Editing a nanobody against an Algoriphagus response regulator

The surface that the nanobody covers combines exposed hydrophobic side chains on a helix with a more polar, acidic stretch where another helix runs into a loop. The target is a response regulator from Algoriphagus, possibly a single domain of it. All structures and changes in binding here come from computation, with nothing measured.

Target sequence: MLPKKIIAIDDDPICILITKKLLEKSGLIGEGVSFKSFNSPREGLTHLINELSFSKGEVILILDINMPELSGFDILNEIKSEFTDNLHVFMLTSSISMAHREMANEYKLIKGYFNKPLNKESIEILKTYLSK

Starting nanobody: QVQLQESGGGLVQAGGSLRLSCAASGIISNINLLAWYRQTPGKQRERIAIILKSGLIAYVDSVKGRFTISRDDAKNTMYLQMNSLIPEDTAVYYCNLKRDRGGIKEEFWGRGTQVTVSS

Here is the predicted structure of the unmutated complex.
């Protein structure tokens, strides 16, 4: 049985804490599903590349858009051409913009585009990718 | 159309070093990823080191700190410097190139070079 992982990359540590608590409360983190988070976009990208390059299993990436040095889209551009199998990306943002939504539509690996914080509906969508 | 050829393998004592080369011929454009893999008999081929198009480099934990992947674009050659070798590193080593030309994804493999580490 291959493990499943949730990776969150968000430069705001409060947003990471809220996301983790919501996932725990909803039962999404536990046996067979681990959670790891990064408030440095570069450290998060490094970890993500290692995970996708050398580990097996499914990855759910919860990814903030606006971060210093590397945006969420910059991170996706590093991985989109090569690491699309068993990767499901959910963009999580403080405010939805038409420009960012249109950019997100160009990425097949993006499975959801949500406002912060995760709500009941977005959590149910995440559950469908974890129960496969 | 793209051909990859490894060289530099051989027999080495534990603790020793080898440098593998992977020479590419043909039209080498639009590279997404360069990688080294290794395979021991009876096991599946294992990716151990990569260079992404952006220049980002990653290693599997078992070789991190001992192996160094690099490339020389002028010579169309990728390298794997292998230091502090242990018997568990004994394998056939393969180079791998992936490219994407207008959405058409292609993957190329070398024929492999044997590395044997004696105790």
């Amino acid at each position: 049985m291959l493990p499943k992982k949730i990776i969150a990359i968000d430069d705001d540590p409060i947003c990471i804490l809220i996301t983790k608590k919501l996932l725990e409360k909803s039962g999404l983190i536990g046996e067979g599903v681990s959670f790891k988070s990064f408030n440095s976009p570069r450290e998060g990208l490094t970890h993500l590349i290692n995970e996708l390059s050398f580990s097996k299993g499914e990855v759910i990436l919860i990814l903030d858009i606006n971060m210093p040095e590397l945006s969420g889209f910059d991170i996706l551009n590093e991985i989109k051409s090569e690491f699309t199998d068993n990767l499901h990306v959910f963009m999580l943002t403080s405010s939805i913009s038409m420009a960012h939504r249109e950019m997100a539509n160009e990425y097949k690996l993006i499975k959801g585009y949500f406002n912060k914080p995760l709500n009941k509906e977005s959590i149910e969508i995440l559950k469908t990718y974890l129960s496969k | 159309q793209v051909q990859l050829q490894e060289s530099g393998g051989g027999l080495v004592q534990a603790g020793g070093s080898l440098r593998l080369s992977c020479a590419a011929s043909g039209i080498i454009s639009n590279i997404n990823l360069l990688a080294w893999y290794r395979q021991t008999p009876g096991k599946q081929r294992e990716r151990i080191a990569i260079i992404l198009k952006s220049g980002l480099i990653a290693y599997v934990d078992s070789v991190k700190g001992r192996f160094t992947i690099s490339r020389d674009d002028a010579k169309n050659t990728m390298y794997l410097q292998m230091n502090s070798l242990i018997p568990e590193d004994t394998a056939v080593y393969y180079c791998n190139l992936k490219r994407d030309r207008g959405g058409i994804k292609e993957e190329f493999w070398g024929r492999g070079t044997q590395v044997t580490v004696s105790s």

Numbering is sequential along each chain and follows no antibody scheme. Edited positions always belong to the binder. Each round is made on, and compared with, the best design so far, called the reference.

Round 1 changes K to T at position 105, in CDR3, and is expected to hurt badly. The lysine donates a hydrogen bond to the backbone of target S81, whereas the variant has no reliable docked structure. Threonine is probably too short to reach the loop.

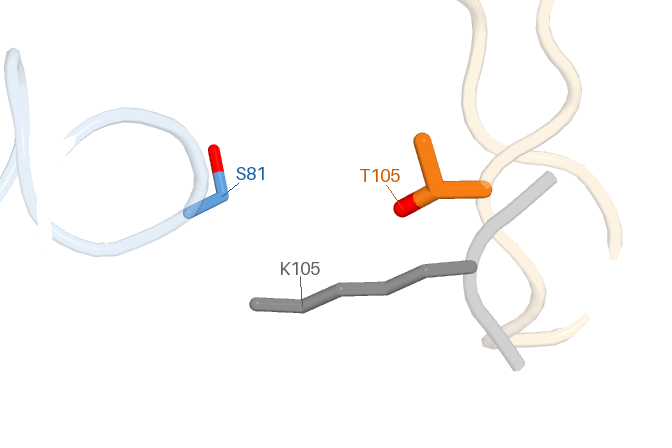
K to T at position 105 near target S81, with the old side chain gray, the new one orange and target residues blue, as in all close-ups. Each close-up shows one of several predicted models, with close polar atoms joined by dashes; a bond that most other predictions lack is treated as absent in the text.

Round 2 changes I to P at position 57, in CDR2. Predicted binding is essentially unchanged, and the reference stays. Neither residue keeps a contact with the target, which may explain the tolerance. Nearby, binder L56 trades target E78 for I49, and binder A58 and Y59 engage target N50, with no net benefit.

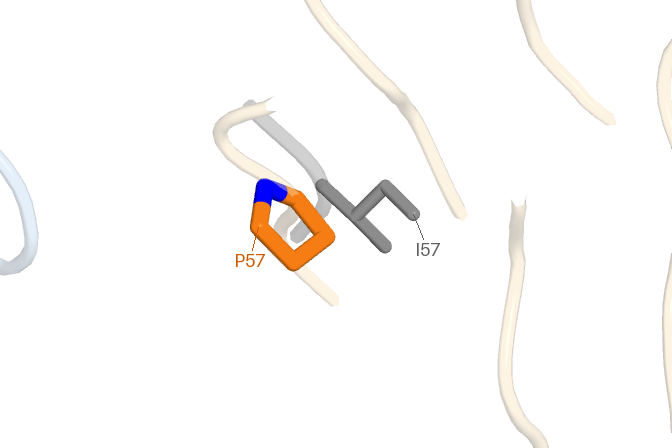
I to P at position 57, with no target residue close enough to draw.

In round 3, L to V at position 52, in CDR2, gives a poorer predicted binder. Both side chains rest against target I49 and F83, but binder L56 loses its contact with target E78. The shorter valine may fill this hydrophobic site less well.

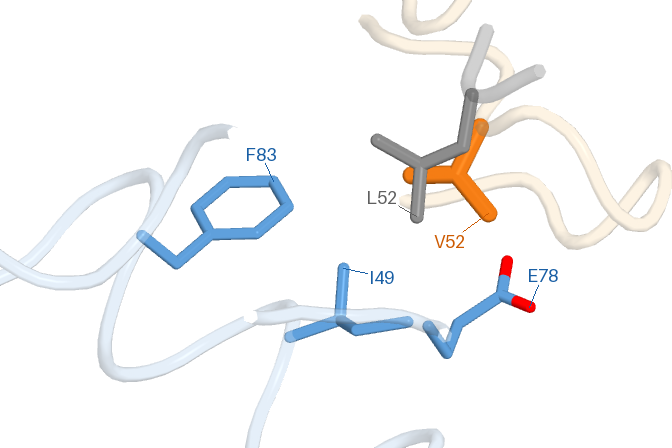
L to V at position 52, with target I49, E78 and F83.

Round 4 changes A to W at position 58, also in CDR2, and the predicted effect is strongly negative. The alanine sits against target F54, while the tryptophan variant finds no dependable placement. A large ring could in principle pair with phenylalanine, but there seems to be no room for it.

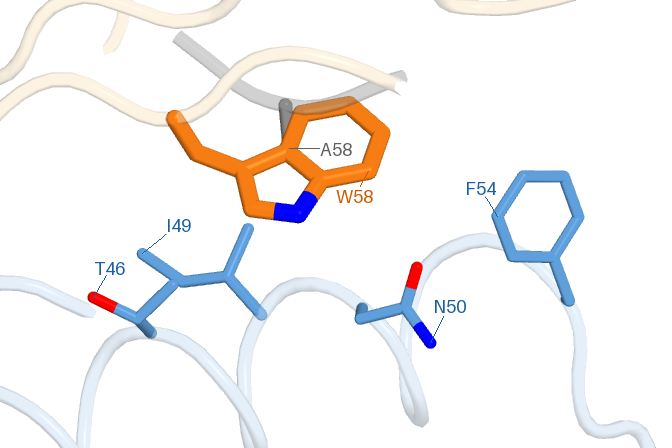
A to W at position 58, with target T46, I49, N50 and F54.

Round 5 combines L to T at position 33, in CDR1, with A to G at position 58 and Y to L at position 59, in CDR2. Predicted binding is improved, and all these edits enter the reference. T33 lies against target E82, as the leucine did. G58 gives up close packing on target F54 and only grazes the helix. Where Y59 brushed target N50 and F54, L59 forms a backbone hydrogen bond to N50.

Elsewhere, binder R47 gains a salt bridge to target E82 and binder L56 reaches target I49, while binder I50 slips away from target F54. Less bulk may let the nanobody settle differently, but no edit can be credited alone.

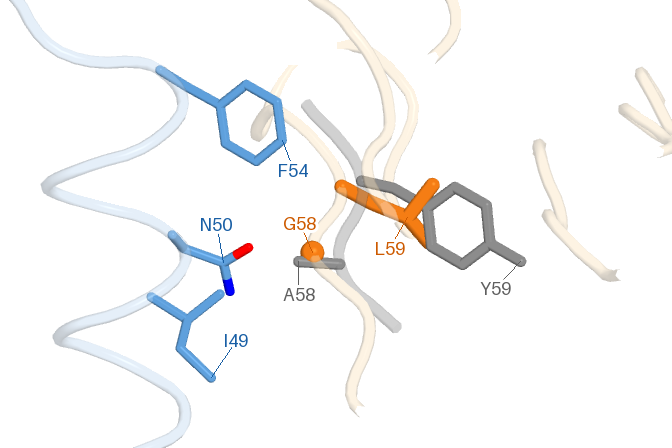
A to G at position 58 and Y to L at position 59, with target I49, N50 and F54.

Round 6 changes T to D at position 33, S to Y at position 54 in CDR2, and G to N at position 58. The set is predicted to be strongly deleterious, and no credible complex emerges. In the reference, T33 touches target E82, S54 hydrogen-bonds to target E78, and G58 skims the helix. Aspartate could repel E82 and either larger residue could crowd the interface, but this round cannot separate those causes.

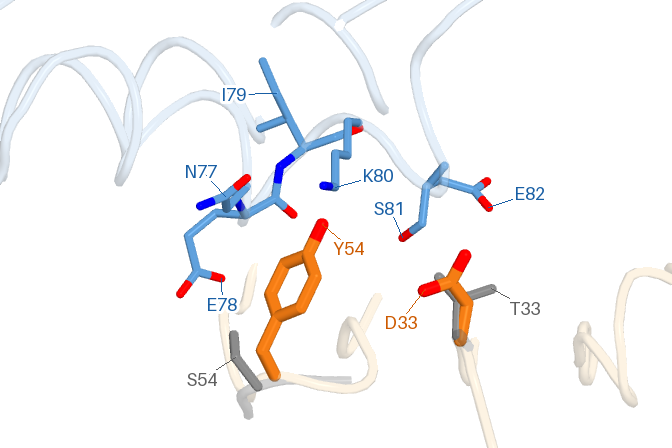
S to Y at position 54 and T to D at position 33, laid onto the reference pose, with target N77 through E82.

Round 7 makes G to N at position 58 alone, and predicted binding is sharply reduced. The light touch of glycine on target I49, N50 and F54 gives way to an uncertain pose. This edit would therefore suffice to explain round 6. Together with the tryptophan result, it suggests that little more than a methyl group fits here.

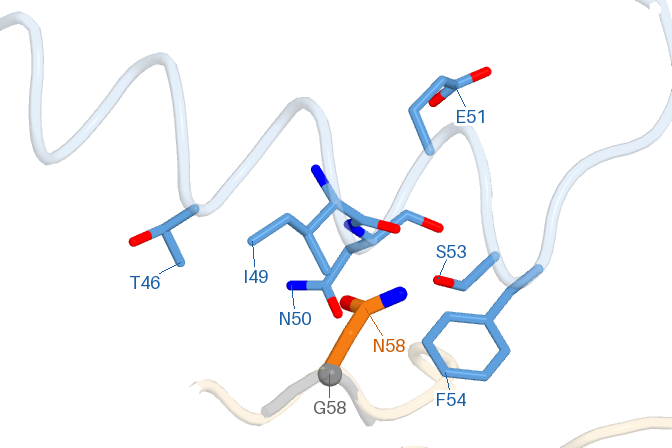
G to N at position 58, laid onto the reference pose, with target residues including I49, N50 and F54.

In round 8, S to D at position 54 is expected to hurt severely. The serine hydroxyl can donate a hydrogen bond to target E78, and the variant has no trustworthy binding mode. Aspartate normally cannot donate that bond and would put a negative charge beside the glutamate, a likely cause of the loss.

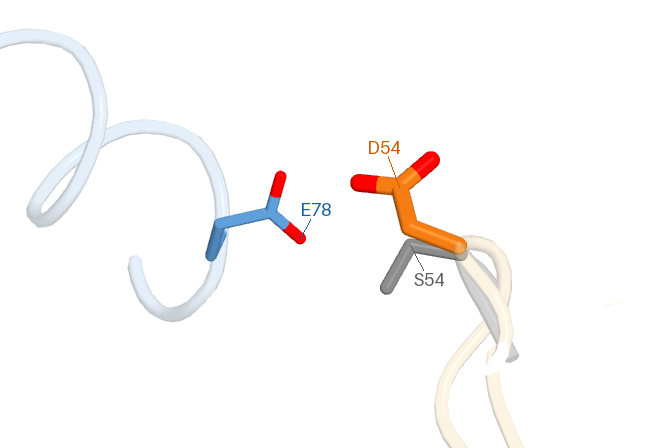
S to D at position 54, with target E78.

Round 9 changes N to K at position 32, in CDR1. The predicted effect is negative. Asparagine hydrogen-bonds to target S81 and E82, while lysine only brushes S81. A positive charge looks suitable near a glutamate, yet the short amide apparently matches the geometry of this loop better.

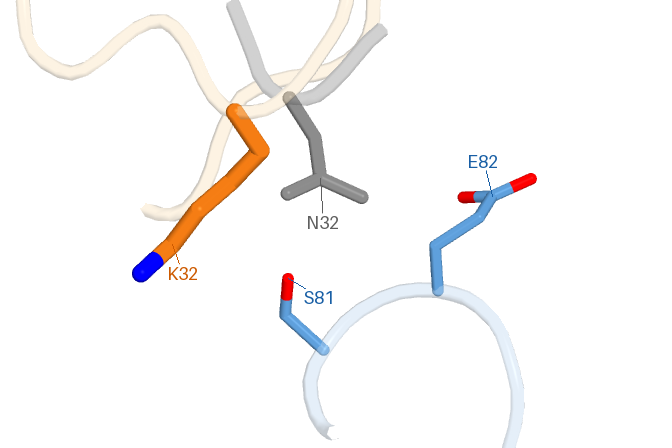
N to K at position 32, with target S81 and E82.

Round 10 brings together I to V at position 50, L to R at position 56 and G to Y at position 58, all in CDR2. The result is a much poorer predicted binder, with no settled pose. In the reference, I50 lightly touches target S53, F54 and F83, L56 lies on L45, I49 and E78, and G58 passes close to the helix. Tyrosine at the apparently cramped position 58 is a plausible culprit, so little can be concluded about the valine or arginine.

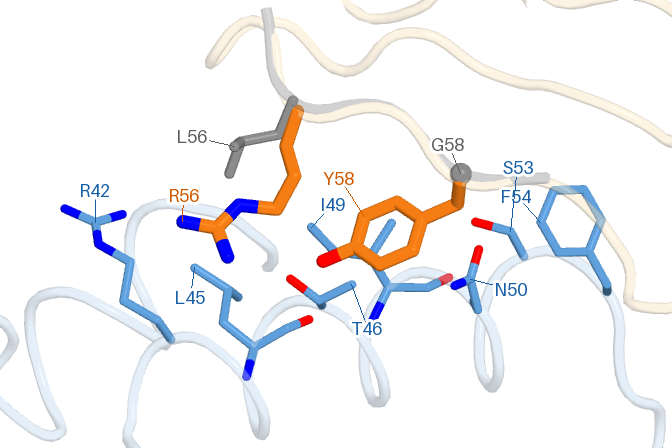
G to Y at position 58 and L to R at position 56, laid onto the reference pose, with target residues including L45, I49 and F54.

Round 11 changes L to I at position 56. It is predicted to be beneficial and becomes the reference. The side chain moves from target L45, I49 and E78 to R42, L45 and T46. Binder I50 now packs against target I49 and F54, and binder T33 exchanges its packing on target E82 for a hydrogen bond to S81, while binder L52 leaves target F83. As the isomers are equally large and similarly hydrophobic, the gain probably comes from shape, with the branch near the backbone suiting this part of the helix.

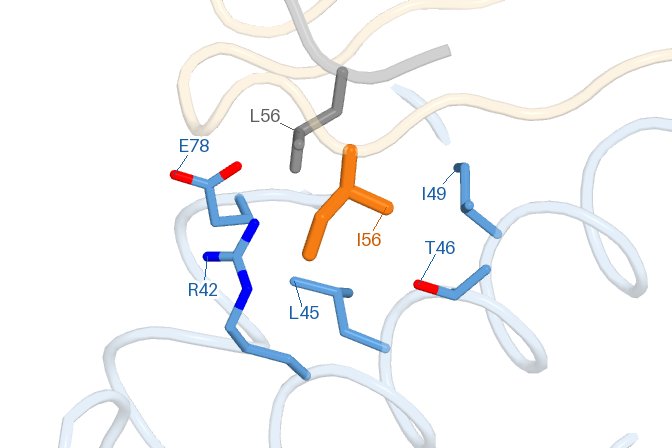
L to I at position 56, with target R42, L45, T46, I49 and E78.

In round 12, D to I at position 100, in CDR3, is expected to help, and the edit is carried forward. Aspartate touches target K80 without a salt bridge, whereas isoleucine covers both K80 and S81. Binder N32 gains hydrogen bonds to the side chain and backbone of target S81, and binder T33 gains one to target E82. The nonpolar part of a lysine can be a good packing partner, and removing an acid near this acidic stretch may also contribute.

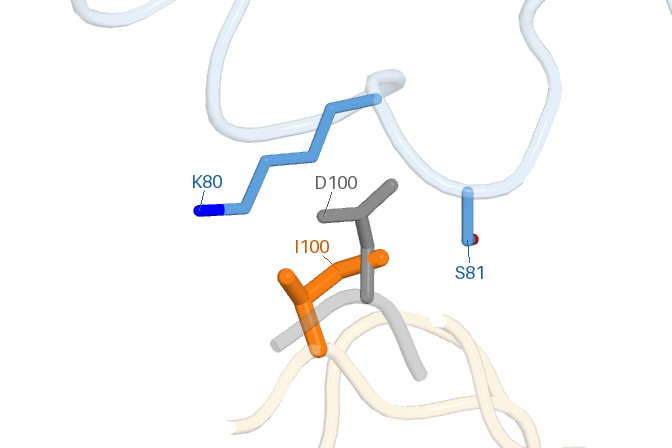
D to I at position 100, with target K80 and S81.

Round 13 changes L to H at position 52, S to H at position 54 and I to L at position 56. Predicted binding is greatly reduced, and the complex cannot be placed reliably. In the reference, L52 nestles against target L45, I49 and E78, S54 bonds to E78 through both backbone and side chain, and I56 rests on R42, L45 and T46. Rigid, polar rings may suit neither of the first two sites, and the third edit undoes an earlier gain, so the blame cannot be divided.

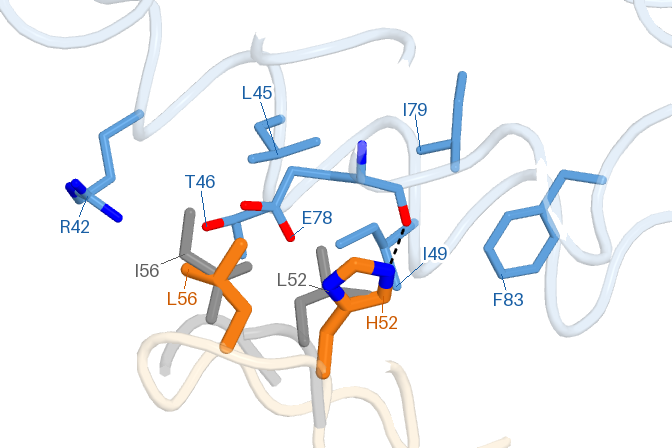
L to H at position 52 and I to L at position 56, with target residues including L45, I49, E78 and F83.

Round 14 changes L to Y at position 52, with a strongly negative predicted effect. No convincing arrangement replaces the leucine's fit against target L45, I49 and E78. With valine also unfavorable, this site appears to select for size and shape as well as hydrophobicity.

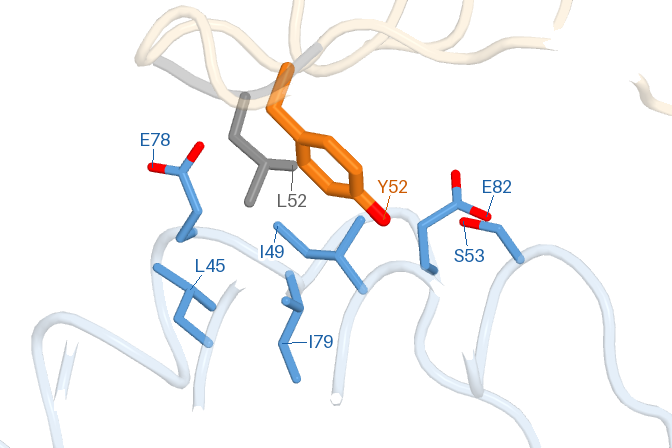
L to Y at position 52, with target residues including L45, I49 and E78.

Round 15 restores starting residues with T to L at position 33, I to L at position 56 and L to Y at position 59. This is a far poorer predicted binder. L33 merely packs against target E82, where threonine hydrogen-bonded to S81 and E82. L56 shifts from target R42, L45 and T46 to L45 and E78. Y59 keeps the backbone bond to target N50, so that bond does not require leucine.

Binder N32 loses its backbone partners at target N77 and S81 and its packing on S81. New contacts, from binder N32 to target E82, R47 to S53 and L52 to F83, evidently do not compensate. A weakened polar network at the loop is a reasonable explanation, though the edits act together.

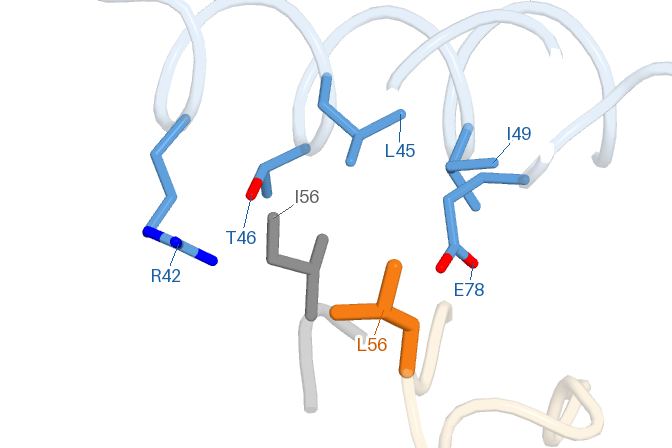
I to L at position 56, with target R42, L45, T46, I49 and E78.

Round 16 combines I to F at position 50, L to S at position 52 and S to N at position 54. These are predicted to be highly deleterious and leave the pose unresolved. In the reference, I50 fits against target I49, F54 and E82, L52 covers L45, I49 and E78, and S54 bonds to E78. Serine would remove hydrophobic bulk while the other edits add size at close contacts, and any of them could be responsible.

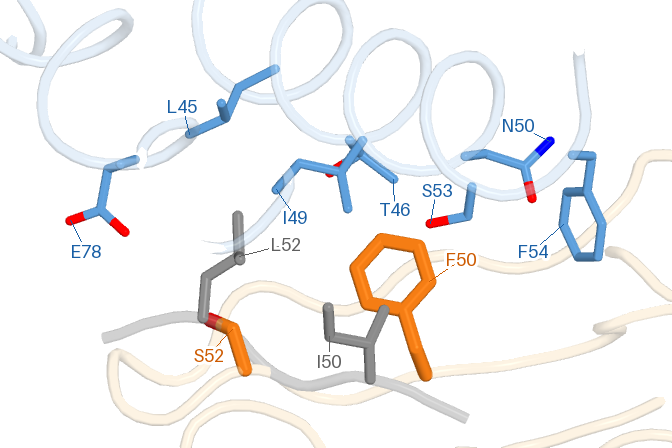
I to F at position 50 and L to S at position 52, with target residues including L45, I49, F54 and E78.

The best design overall comes from round 12. It carries T33, I56, G58, L59 and I100, has a confidently modelled interface, and is a far better predicted binder than the start.

Final nanobody: QVQLQESGGGLVQAGGSLRLSCAASGIISNINTLAWYRQTPGKQRERIAIILKSGIIGLVDSVKGRFTISRDDAKNTMYLQMNSLIPEDTAVYYCNLKRIRGGIKEEFWGRGTQVTVSS

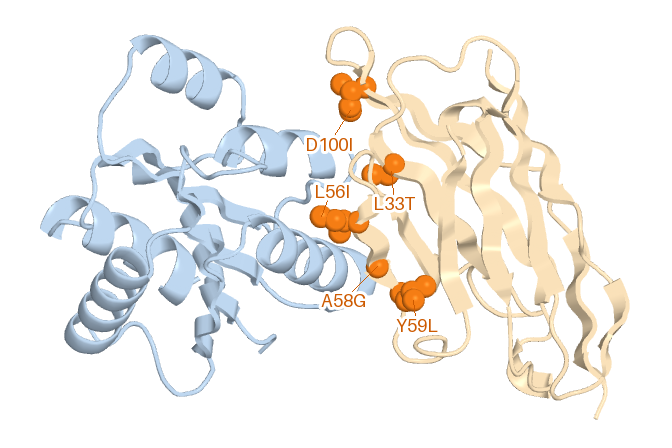
The final complex, with the target pale blue, the binder pale orange and side chains that differ from the start as orange spheres.

On the helix, the predictions favor closely fitted aliphatic side chains: leucine at binder position 52 against target L45 and I49, and isoleucine at 56 against R42, L45 and T46. Binder I50 and the framework residues V60 and R47 cover target F54, and the backbone at binder position 59 bonds to target N50. Position 58 does best kept very small.

Along the acidic stretch and loop, they favor short hydrogen-bonding residues, with binder N32 and T33 facing target S81 and its neighbors, and binder S54 facing E78. Binder R47 and K98 form salt bridges to target E82, while isoleucine at 100 and the long lysine at 105 lie against the loop around S81. The choices they disfavor are bulk at 58, a smaller or aromatic residue at 52, an acid at 54, lysine at 32 and shortening 105 to threonine.